# Replacements in an antibody Fv against a DUF4286 domain-containing protein

The target was a DUF4286 domain-containing protein from Bacteroidales.

Target sequence: MIIFNTTYHADNARKDEFIGWLKESYIPTVLEHGLLQEPQLTRIFADNEEEGTSLSLQFKSPDTQALERWHEECGEALLAEMQKRFGDQVLGFSTLLEVIDL

Starting Fv, numbered sequentially along each chain: VH: QVQLVQSGAEVKKPGASVKVSCKASGYTLKSGSMNWVRQAPGQGLEWMGEIFIINNITYYDEKFQGRVTMTRDTSISTAYMELSRLRSDDTAVYYCAREIYRWNYYSNYWGQGTTVTVSS VL: DIQMTQSPSFLSASVGDRVTITCRASQSISNWLAWYQQKPEKAPKRLIYKASTLQSGVPSRFSGSGSGTEFTLTISSLQPEDFATYYCQQDNKYPLTFGQGTKLEIK

Folding the sequences together gives this model.
Amino acid sequence: MIIFNTTYHADNARKDEFIGWLKESYIPTVLEHGLLQEPQLTRIFADNEEEGTSLSLQFKSPDTQALERWHEECGEALLAEMQKRFGDQVLGFSTLLEVIDL
Amino acid sequence: QVQLVQSGAEVKKPGASVKVSCKASGYTLKSGSMNWVRQAPGQGLEWMGEIFIINNITYYDEKFQGRVTMTRDTSISTAYMELSRLRSDDTAVYYCAREIYRWNYYSNYWGQGTTVTVSS
Amino acid sequence: DIQMTQSPSFLSASVGDRVTITCRASQSISNWLAWYQQKPEKAPKRLIYKASTLQSGVPSRFSGSGSGTEFTLTISSLQPEDFATYYCQQDNKYPLTFGQGTKLEIK
């Protein structure tokens, strides 16, 4: 089980629009495609929130193969859309997390 | 070979509408985006808008907002651009241009163009 | 909107020449710039995207450079089939915008 995490940093002027777009377009598109599931969107607490807002968006993937297939079929197009809509006012960095059972 | 085949030339009167089709062959229209670009006689290229295939979301240049509608039908691998309330300065060649996003490269394909003439 | 300005508007050159076309953006577009070639009565063909990435099937004599607001297309040794009109386009931010074009003619 893989968690696909992306940490976003959004300018405060665009933060509400970005969150709205994630909730109304990005996340529904990912869920409809079907390879990634169980979204969780969280705000990251930071000392310098006057300069921007940090967010974490996570999805679960059954394995890395499903994630690579999702990226090719869905994710790259969504990244291109995000870039053209928000430009450099939203920056993202993705990390892969493996779930370790307790 | 990927090809985009557009519908044939059209002659329209001011106030009418035109709908141009763009059919993908060699591949299915499942992902990526379709751009529409026009070129008036002797002029440069003008971007009109973009539709994302997977989520059906559209973005238009403001100058066409309210007159343009871009759609797609994935079951027949075809995209459409409709421009309403035509005027003489809409006379142009209209191109569809497909963007396919891959992990490490992007692919770009253009239709042959559709001539739309608007005259009284 | 981001304005794209090409220079020169016309360029006359001989086969074998090194040719440089420039494109300036009215604000930073990072590296989100594409170069297109268009021959008369034909659709445009993308040569370069992301400022410097050569499209598959495009000859290596074409190259792109630049970032921010200033970009350059270079043809290292001009061939007969390279006489065309060249356009830059930014795809950093909607609306996407083209430069006015540079017509490259045989000398």

All structures and binding outcomes here were computed predictions, and none was measured experimentally.

Round 1. Against the starting design, heavy Y59L was predicted to make a far poorer binder. Heavy Tyr59, in CDR-H2, had rested against target Glu81 and hydrogen-bonded to target Glu81 and Arg85. With leucine, the complex could not be modelled reliably, perhaps because this shorter side chain offers neither an aromatic ring nor a hydroxyl. The starting design remained the incumbent.

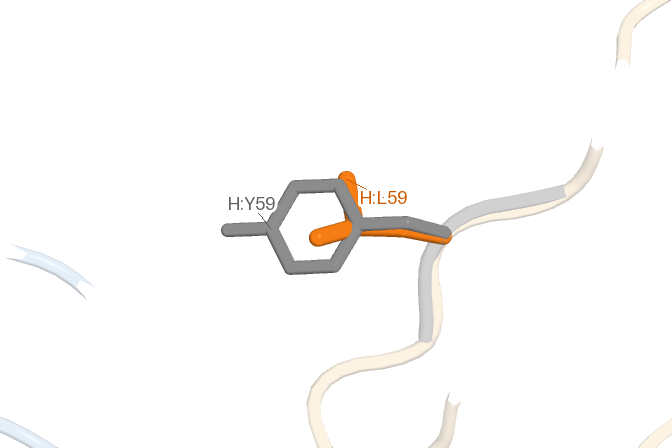
Heavy Y59L, with the old binder laid onto the new pose, the old side chain gray and the new one orange; target residues, blue in close-ups, are too distant to be drawn. These views use one predicted model apiece and draw its polar contacts as dashes; some don't hold up in repeat predictions, and the text doesn't count them.

Round 2. With heavy S31T, the modelled binder held the target more firmly and became the incumbent. Heavy Ser31, in CDR-H1, had only grazed target Glu73, whereas threonine settled against it and hydrogen-bonded to its backbone. The added methyl group may have supplied packing and oriented the hydroxyl. The gain came even though heavy Tyr59 lost its hydrogen bond to target Arg85.

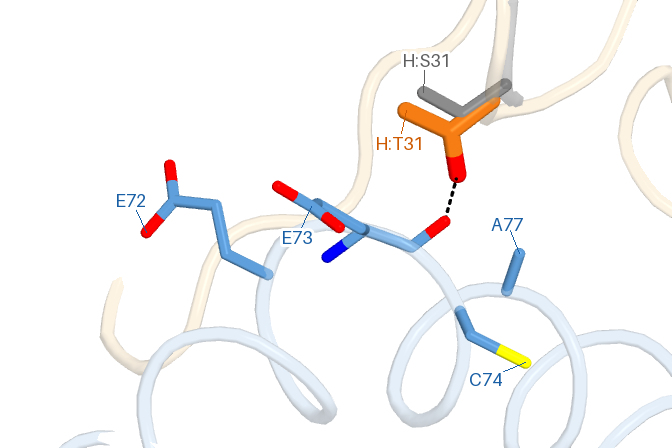
Heavy S31T with target Glu72, Glu73, Cys74 and Ala77.

Round 3. With heavy Y59R in place, the binder was expected to bind far worse than the incumbent. The tyrosine's packing and hydrogen bond with target Glu81 gave way to an uncertain binding mode. Arginine can pair with glutamate, but its flexible, charged side chain apparently could not substitute for a rigid ring bearing a hydroxyl.

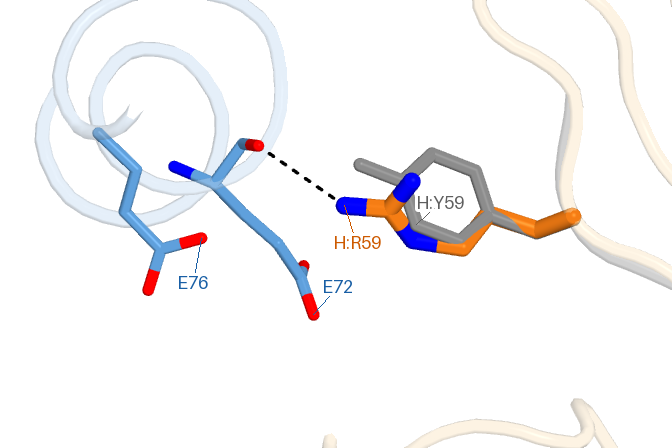
Heavy Y59R with target Glu72 and Glu76, the old binder laid onto the new pose.

Round 4. Under heavy N55G, the predicted interaction was strongly disfavoured relative to the incumbent. Heavy Asn55, in CDR-H2, had lain against target Thr29 and hydrogen-bonded to target Glu81. The variant could not be placed with confidence. Glycine has no side chain for either contact and may also have loosened the loop.

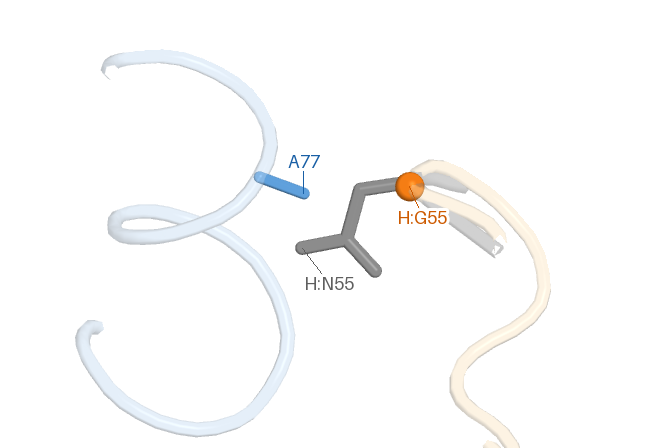
Heavy N55G with target Ala77, the old binder laid onto the new pose.

Round 5. With heavy I57Y included, the binder was predicted to track the incumbent closely. Heavy Ile57, in CDR-H2, had brushed target Ser25 and Glu81, and tyrosine made fuller contact with Ser25. This seemingly peripheral position accepted a larger ring without clear benefit, and the replacement was not kept.

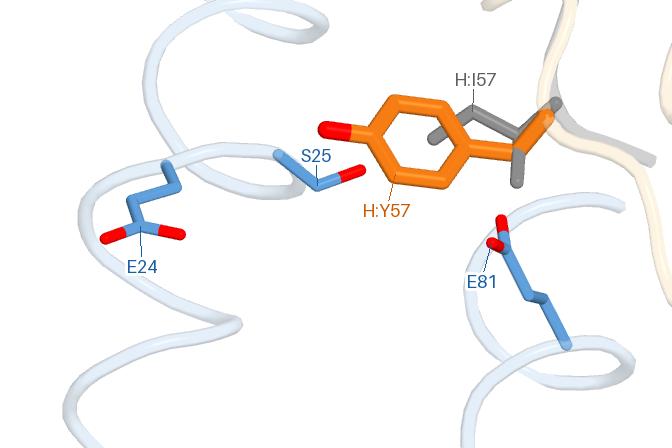
Heavy I57Y with target Glu24, Ser25 and Glu81.

Round 6. Against the incumbent, heavy I54T was predicted to give a poorer binder. Heavy Ile54, in CDR-H2, had spanned target Thr29 and Cys74, but threonine kept only the Cys74 contact. The smaller, more polar side chain probably covered this patch less well. Heavy Tyr59 regained its hydrogen bond to target Arg85, which did not make up the difference.

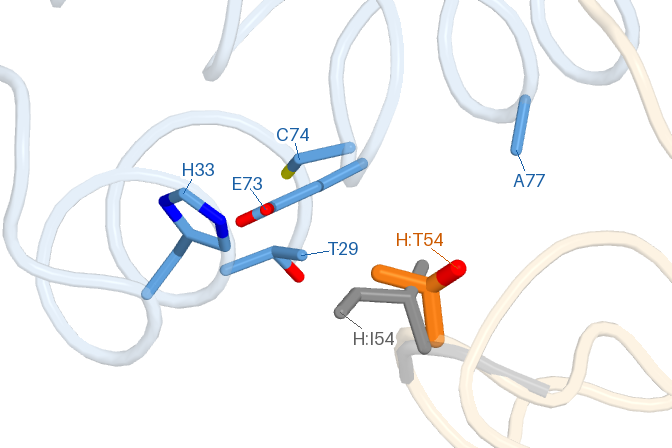
Heavy I54T with target Thr29, His33, Glu73, Cys74 and Ala77.

Round 7. With light Y94D, the binder was computed to hold the target far less firmly than the incumbent did. Light Tyr94, in CDR-L3, had lain against target Lys84, and their backbones had shared a hydrogen bond. No dependable complex emerged with aspartate. Although its charge complements lysine, it lacks the broad ring that may have steadied the backbone pairing.

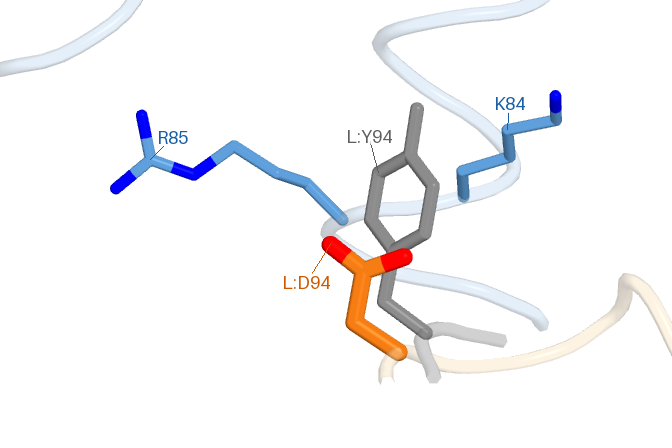
Light Y94D with target Lys84 and Arg85.

Round 8. With light Y94Q in place, predicted binding was far worse than the incumbent's. The tyrosine's contacts with target Lys84 gave way to another unreliable model. Glutamine is neutral and has the same backbone groups, so the result suggested that the aromatic surface itself mattered here.

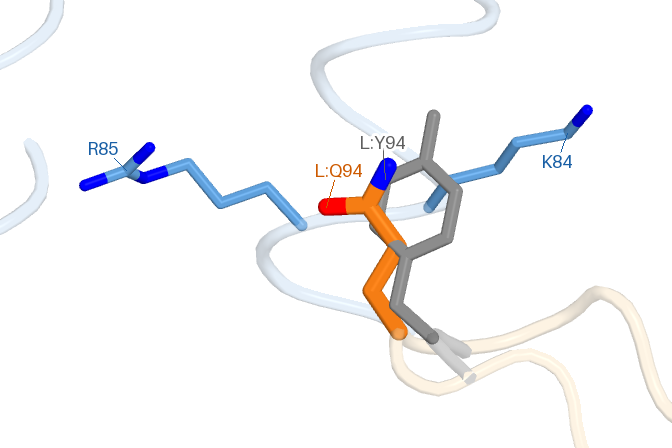
Light Y94Q with target Lys84 and Arg85.

Round 9. Under heavy N55H, the computed interaction was heavily disfavoured compared with the incumbent. Asparagine had engaged target Thr29 and Glu81, while histidine left the binder's placement in doubt. Histidine can donate a hydrogen bond, but its bulkier ring may not have fitted where the compact amide did.

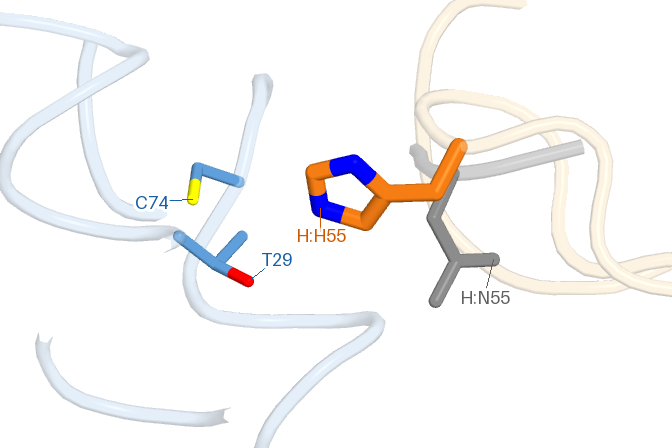
Heavy N55H with target Thr29 and Cys74, the old binder laid onto the new pose.

Round 10. Carrying heavy N55D, the binder was expected to fall far short of the incumbent, and no trustworthy arrangement was found. Aspartate is close to asparagine in shape but lacks the amide that can donate a hydrogen bond to target Glu81. It would also put a negative charge beside that glutamate, which suggested that size alone was insufficient.

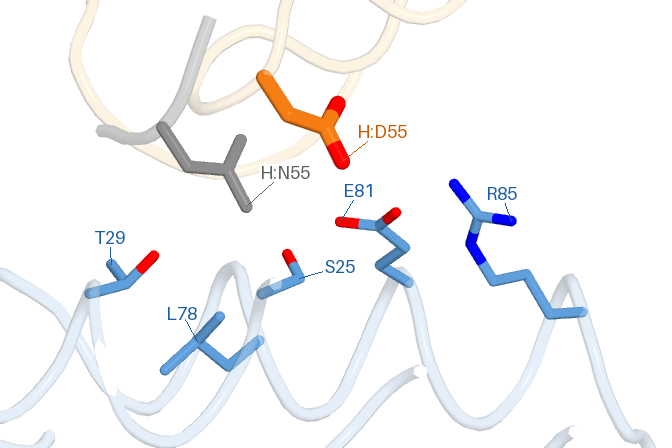
Heavy N55D with target Ser25, Thr29, Leu78, Glu81 and Arg85.

Round 11. Against the incumbent, light K93L was predicted to make a better binder. Light Lys93, in CDR-L3, had held a positive charge near target Arg14, whereas leucine nestled against target Phe86. Relief of repulsion and the new hydrophobic contact could both have contributed. The replacement joined heavy S31T in the new incumbent.

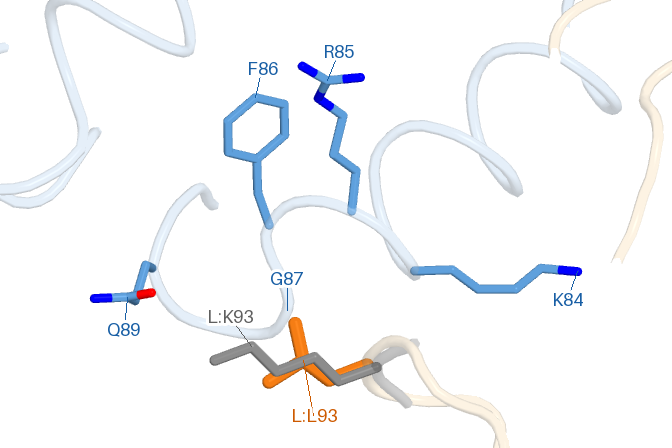
Light K93L with target Lys84, Arg85, Phe86, Gly87 and Gln89.

Round 12. With light N92S, the modelled binder held the target about as firmly as the incumbent. Light Asn92, in CDR-L3, had hydrogen-bonded to target Gln83 through both backbone and side chain. Serine kept only the backbone bond, and light Leu93 lost its contact with target Phe86. Neither lost contact appeared essential, but the replacement was not carried forward.

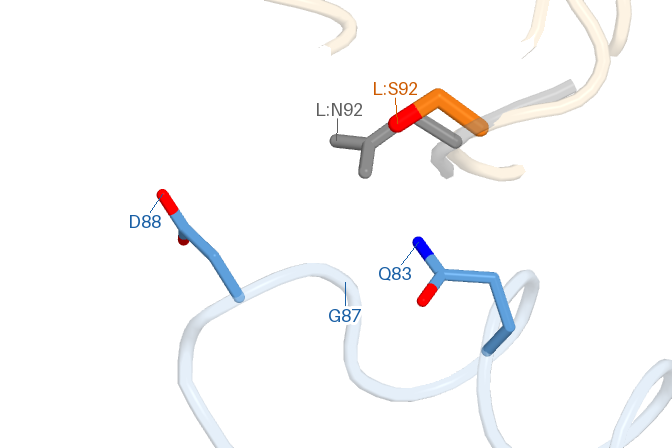
Light N92S with target Gln83, Gly87 and Asp88.

Round 13. With heavy Y101T in place, the binder was expected to bind much worse than the incumbent. Heavy Tyr101, in CDR-H3, had stretched along a target helix over Glu76, Ala77 and Ala80 and hydrogen-bonded to target Lys84. Threonine reached only Glu76, and heavy Thr31 lost its bond to the backbone of target Glu73. The small alanines probably left a flat surface that a ring could cover and a short side chain could not.

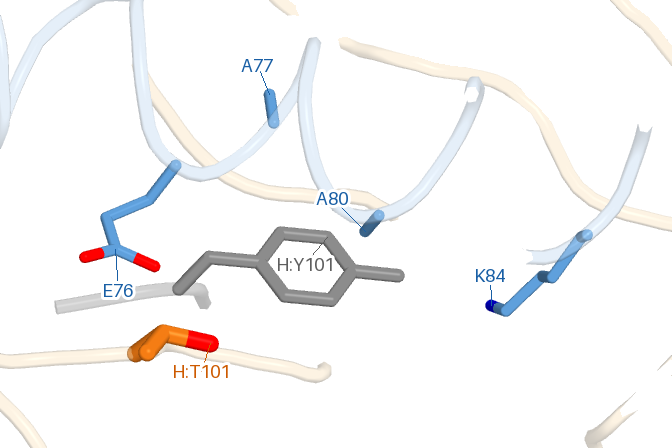
Heavy Y101T with target Glu76, Ala77, Ala80 and Lys84.

Round 14. Under heavy W103S, the predicted interaction was favoured over the incumbent's. Heavy Trp103, in CDR-H3, had hydrogen-bonded to target Glu72 through its backbone alone. Serine kept that bond and added one from its side chain, so a small hydroxyl donor seemed better suited to this acidic patch than a bulky indole. The replacement was carried forward with heavy S31T and light K93L.

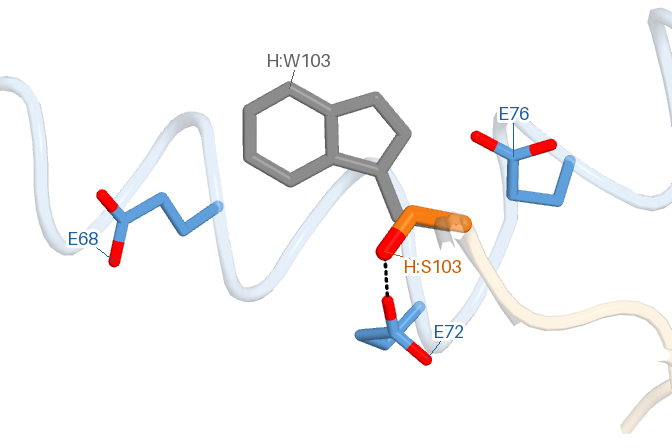
Heavy W103S with target Glu68, Glu72 and Glu76.

Round 15. With heavy S103D included, the binder was predicted to underperform the new incumbent. Aspartate gave up serine's bonds to target Glu72, instead hydrogen-bonding to target His71 and, through its backbone, to target Glu76. Its carboxylate also sat close to that of Glu76. Repulsion and the lost bonds probably outweighed the new contacts, and serine was retained.

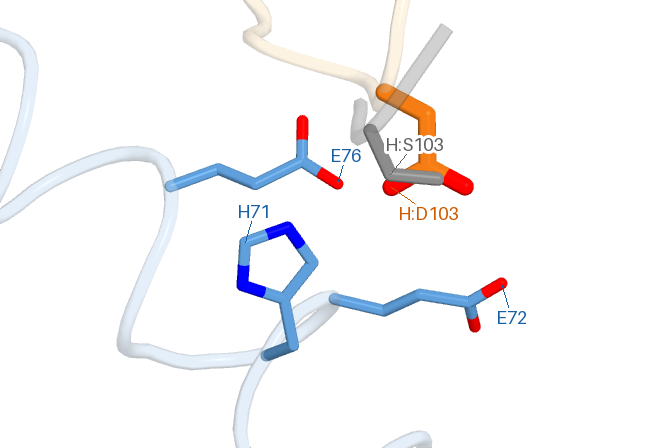
Heavy S103D with target His71, Glu72 and Glu76.

Round 16. Against the incumbent, heavy F52R was predicted to leave a far poorer binder. Heavy Phe52, in CDR-H2, had pressed against target Ala77 and Glu81, and the arginine variant had no well-defined position on the target. Despite the nearby acid, this site seemed to need a flat, nonpolar surface more than an opposite charge.

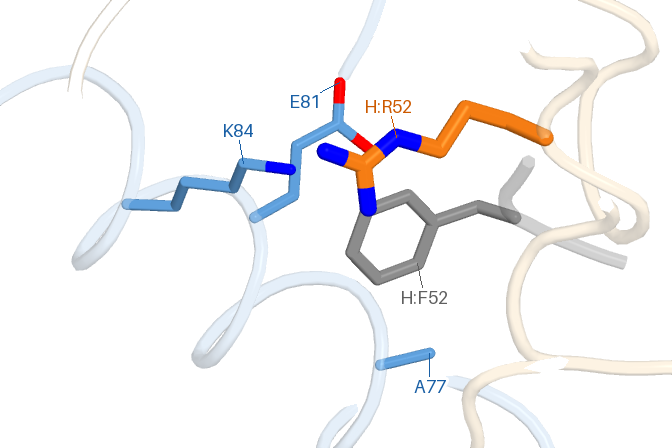
Heavy F52R with target Ala77, Glu81 and Lys84.

Round 17. With heavy E50W, the binder was computed to hold the target far less firmly than the incumbent did. Heavy Glu50, in CDR-H2, had formed a salt bridge with target Lys84, and tryptophan yielded no credible complex. Loss of the charge pair, crowding by the large ring, or both could have been responsible.

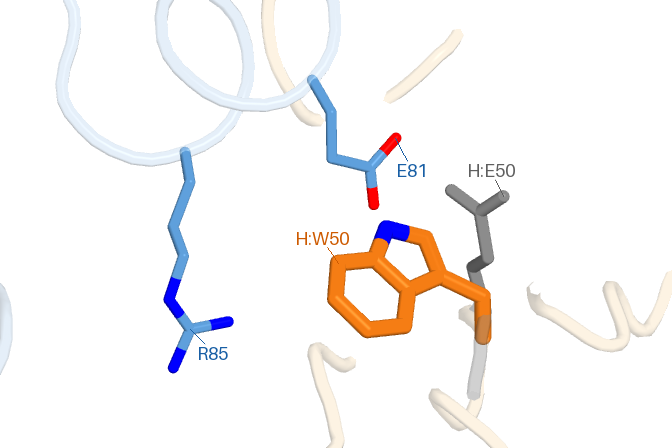
Heavy E50W with target Glu81 and Arg85, the old binder laid onto the new pose.

The best design overall combined heavy S31T, heavy W103S and light K93L, and it was predicted to bind far better than the starting Fv.

Final sequence: VH: QVQLVQSGAEVKKPGASVKVSCKASGYTLKTGSMNWVRQAPGQGLEWMGEIFIINNITYYDEKFQGRVTMTRDTSISTAYMELSRLRSDDTAVYYCAREIYRSNYYSNYWGQGTTVTVSS VL: DIQMTQSPSFLSASVGDRVTITCRASQSISNWLAWYQQKPEKAPKRLIYKASTLQSGVPSRFSGSGSGTEFTLTISSLQPEDFATYYCQQDNLYPLTFGQGTKLEIK

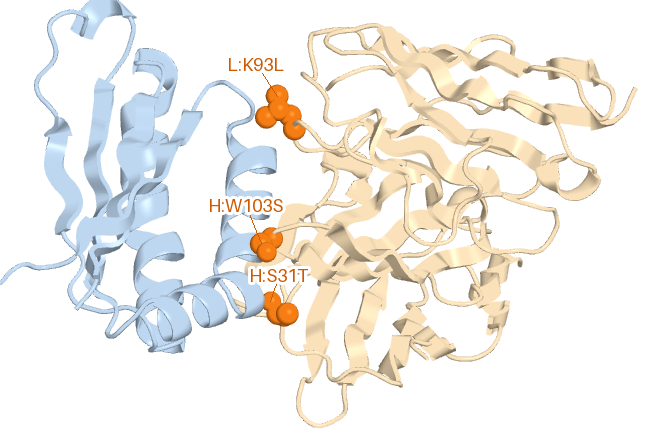
The final complex, with the target pale blue, the binder pale orange and the side chains that differ from the start as orange spheres.

The predictions favoured a binder that covered the target helix from Glu76 to Arg85 with aromatic rings and supplied well-placed polar partners for target Glu81 and Lys84. Around Lys84, these were an acid at heavy 50 and tyrosines at heavy 101 and light 94. Around Glu81, they were phenylalanine at heavy 52, a compact amide at heavy 55 and tyrosine at heavy 59. Every replacement tried at these positions carried a large predicted cost, although most gave models too uncertain to show why.

Beyond that core, the predictions favoured threonine at heavy 31, a branched hydrophobic side chain at heavy 54, a small neutral hydrogen-bond donor at heavy 103 and a nonpolar side chain at light 93. Heavy 57 and light 92 each tolerated the one replacement tried. The predictions argued against placing acids beside target Glu76 or Glu81, placing a positive charge near target Arg14, and giving up a core aromatic ring, even for a seemingly complementary charge.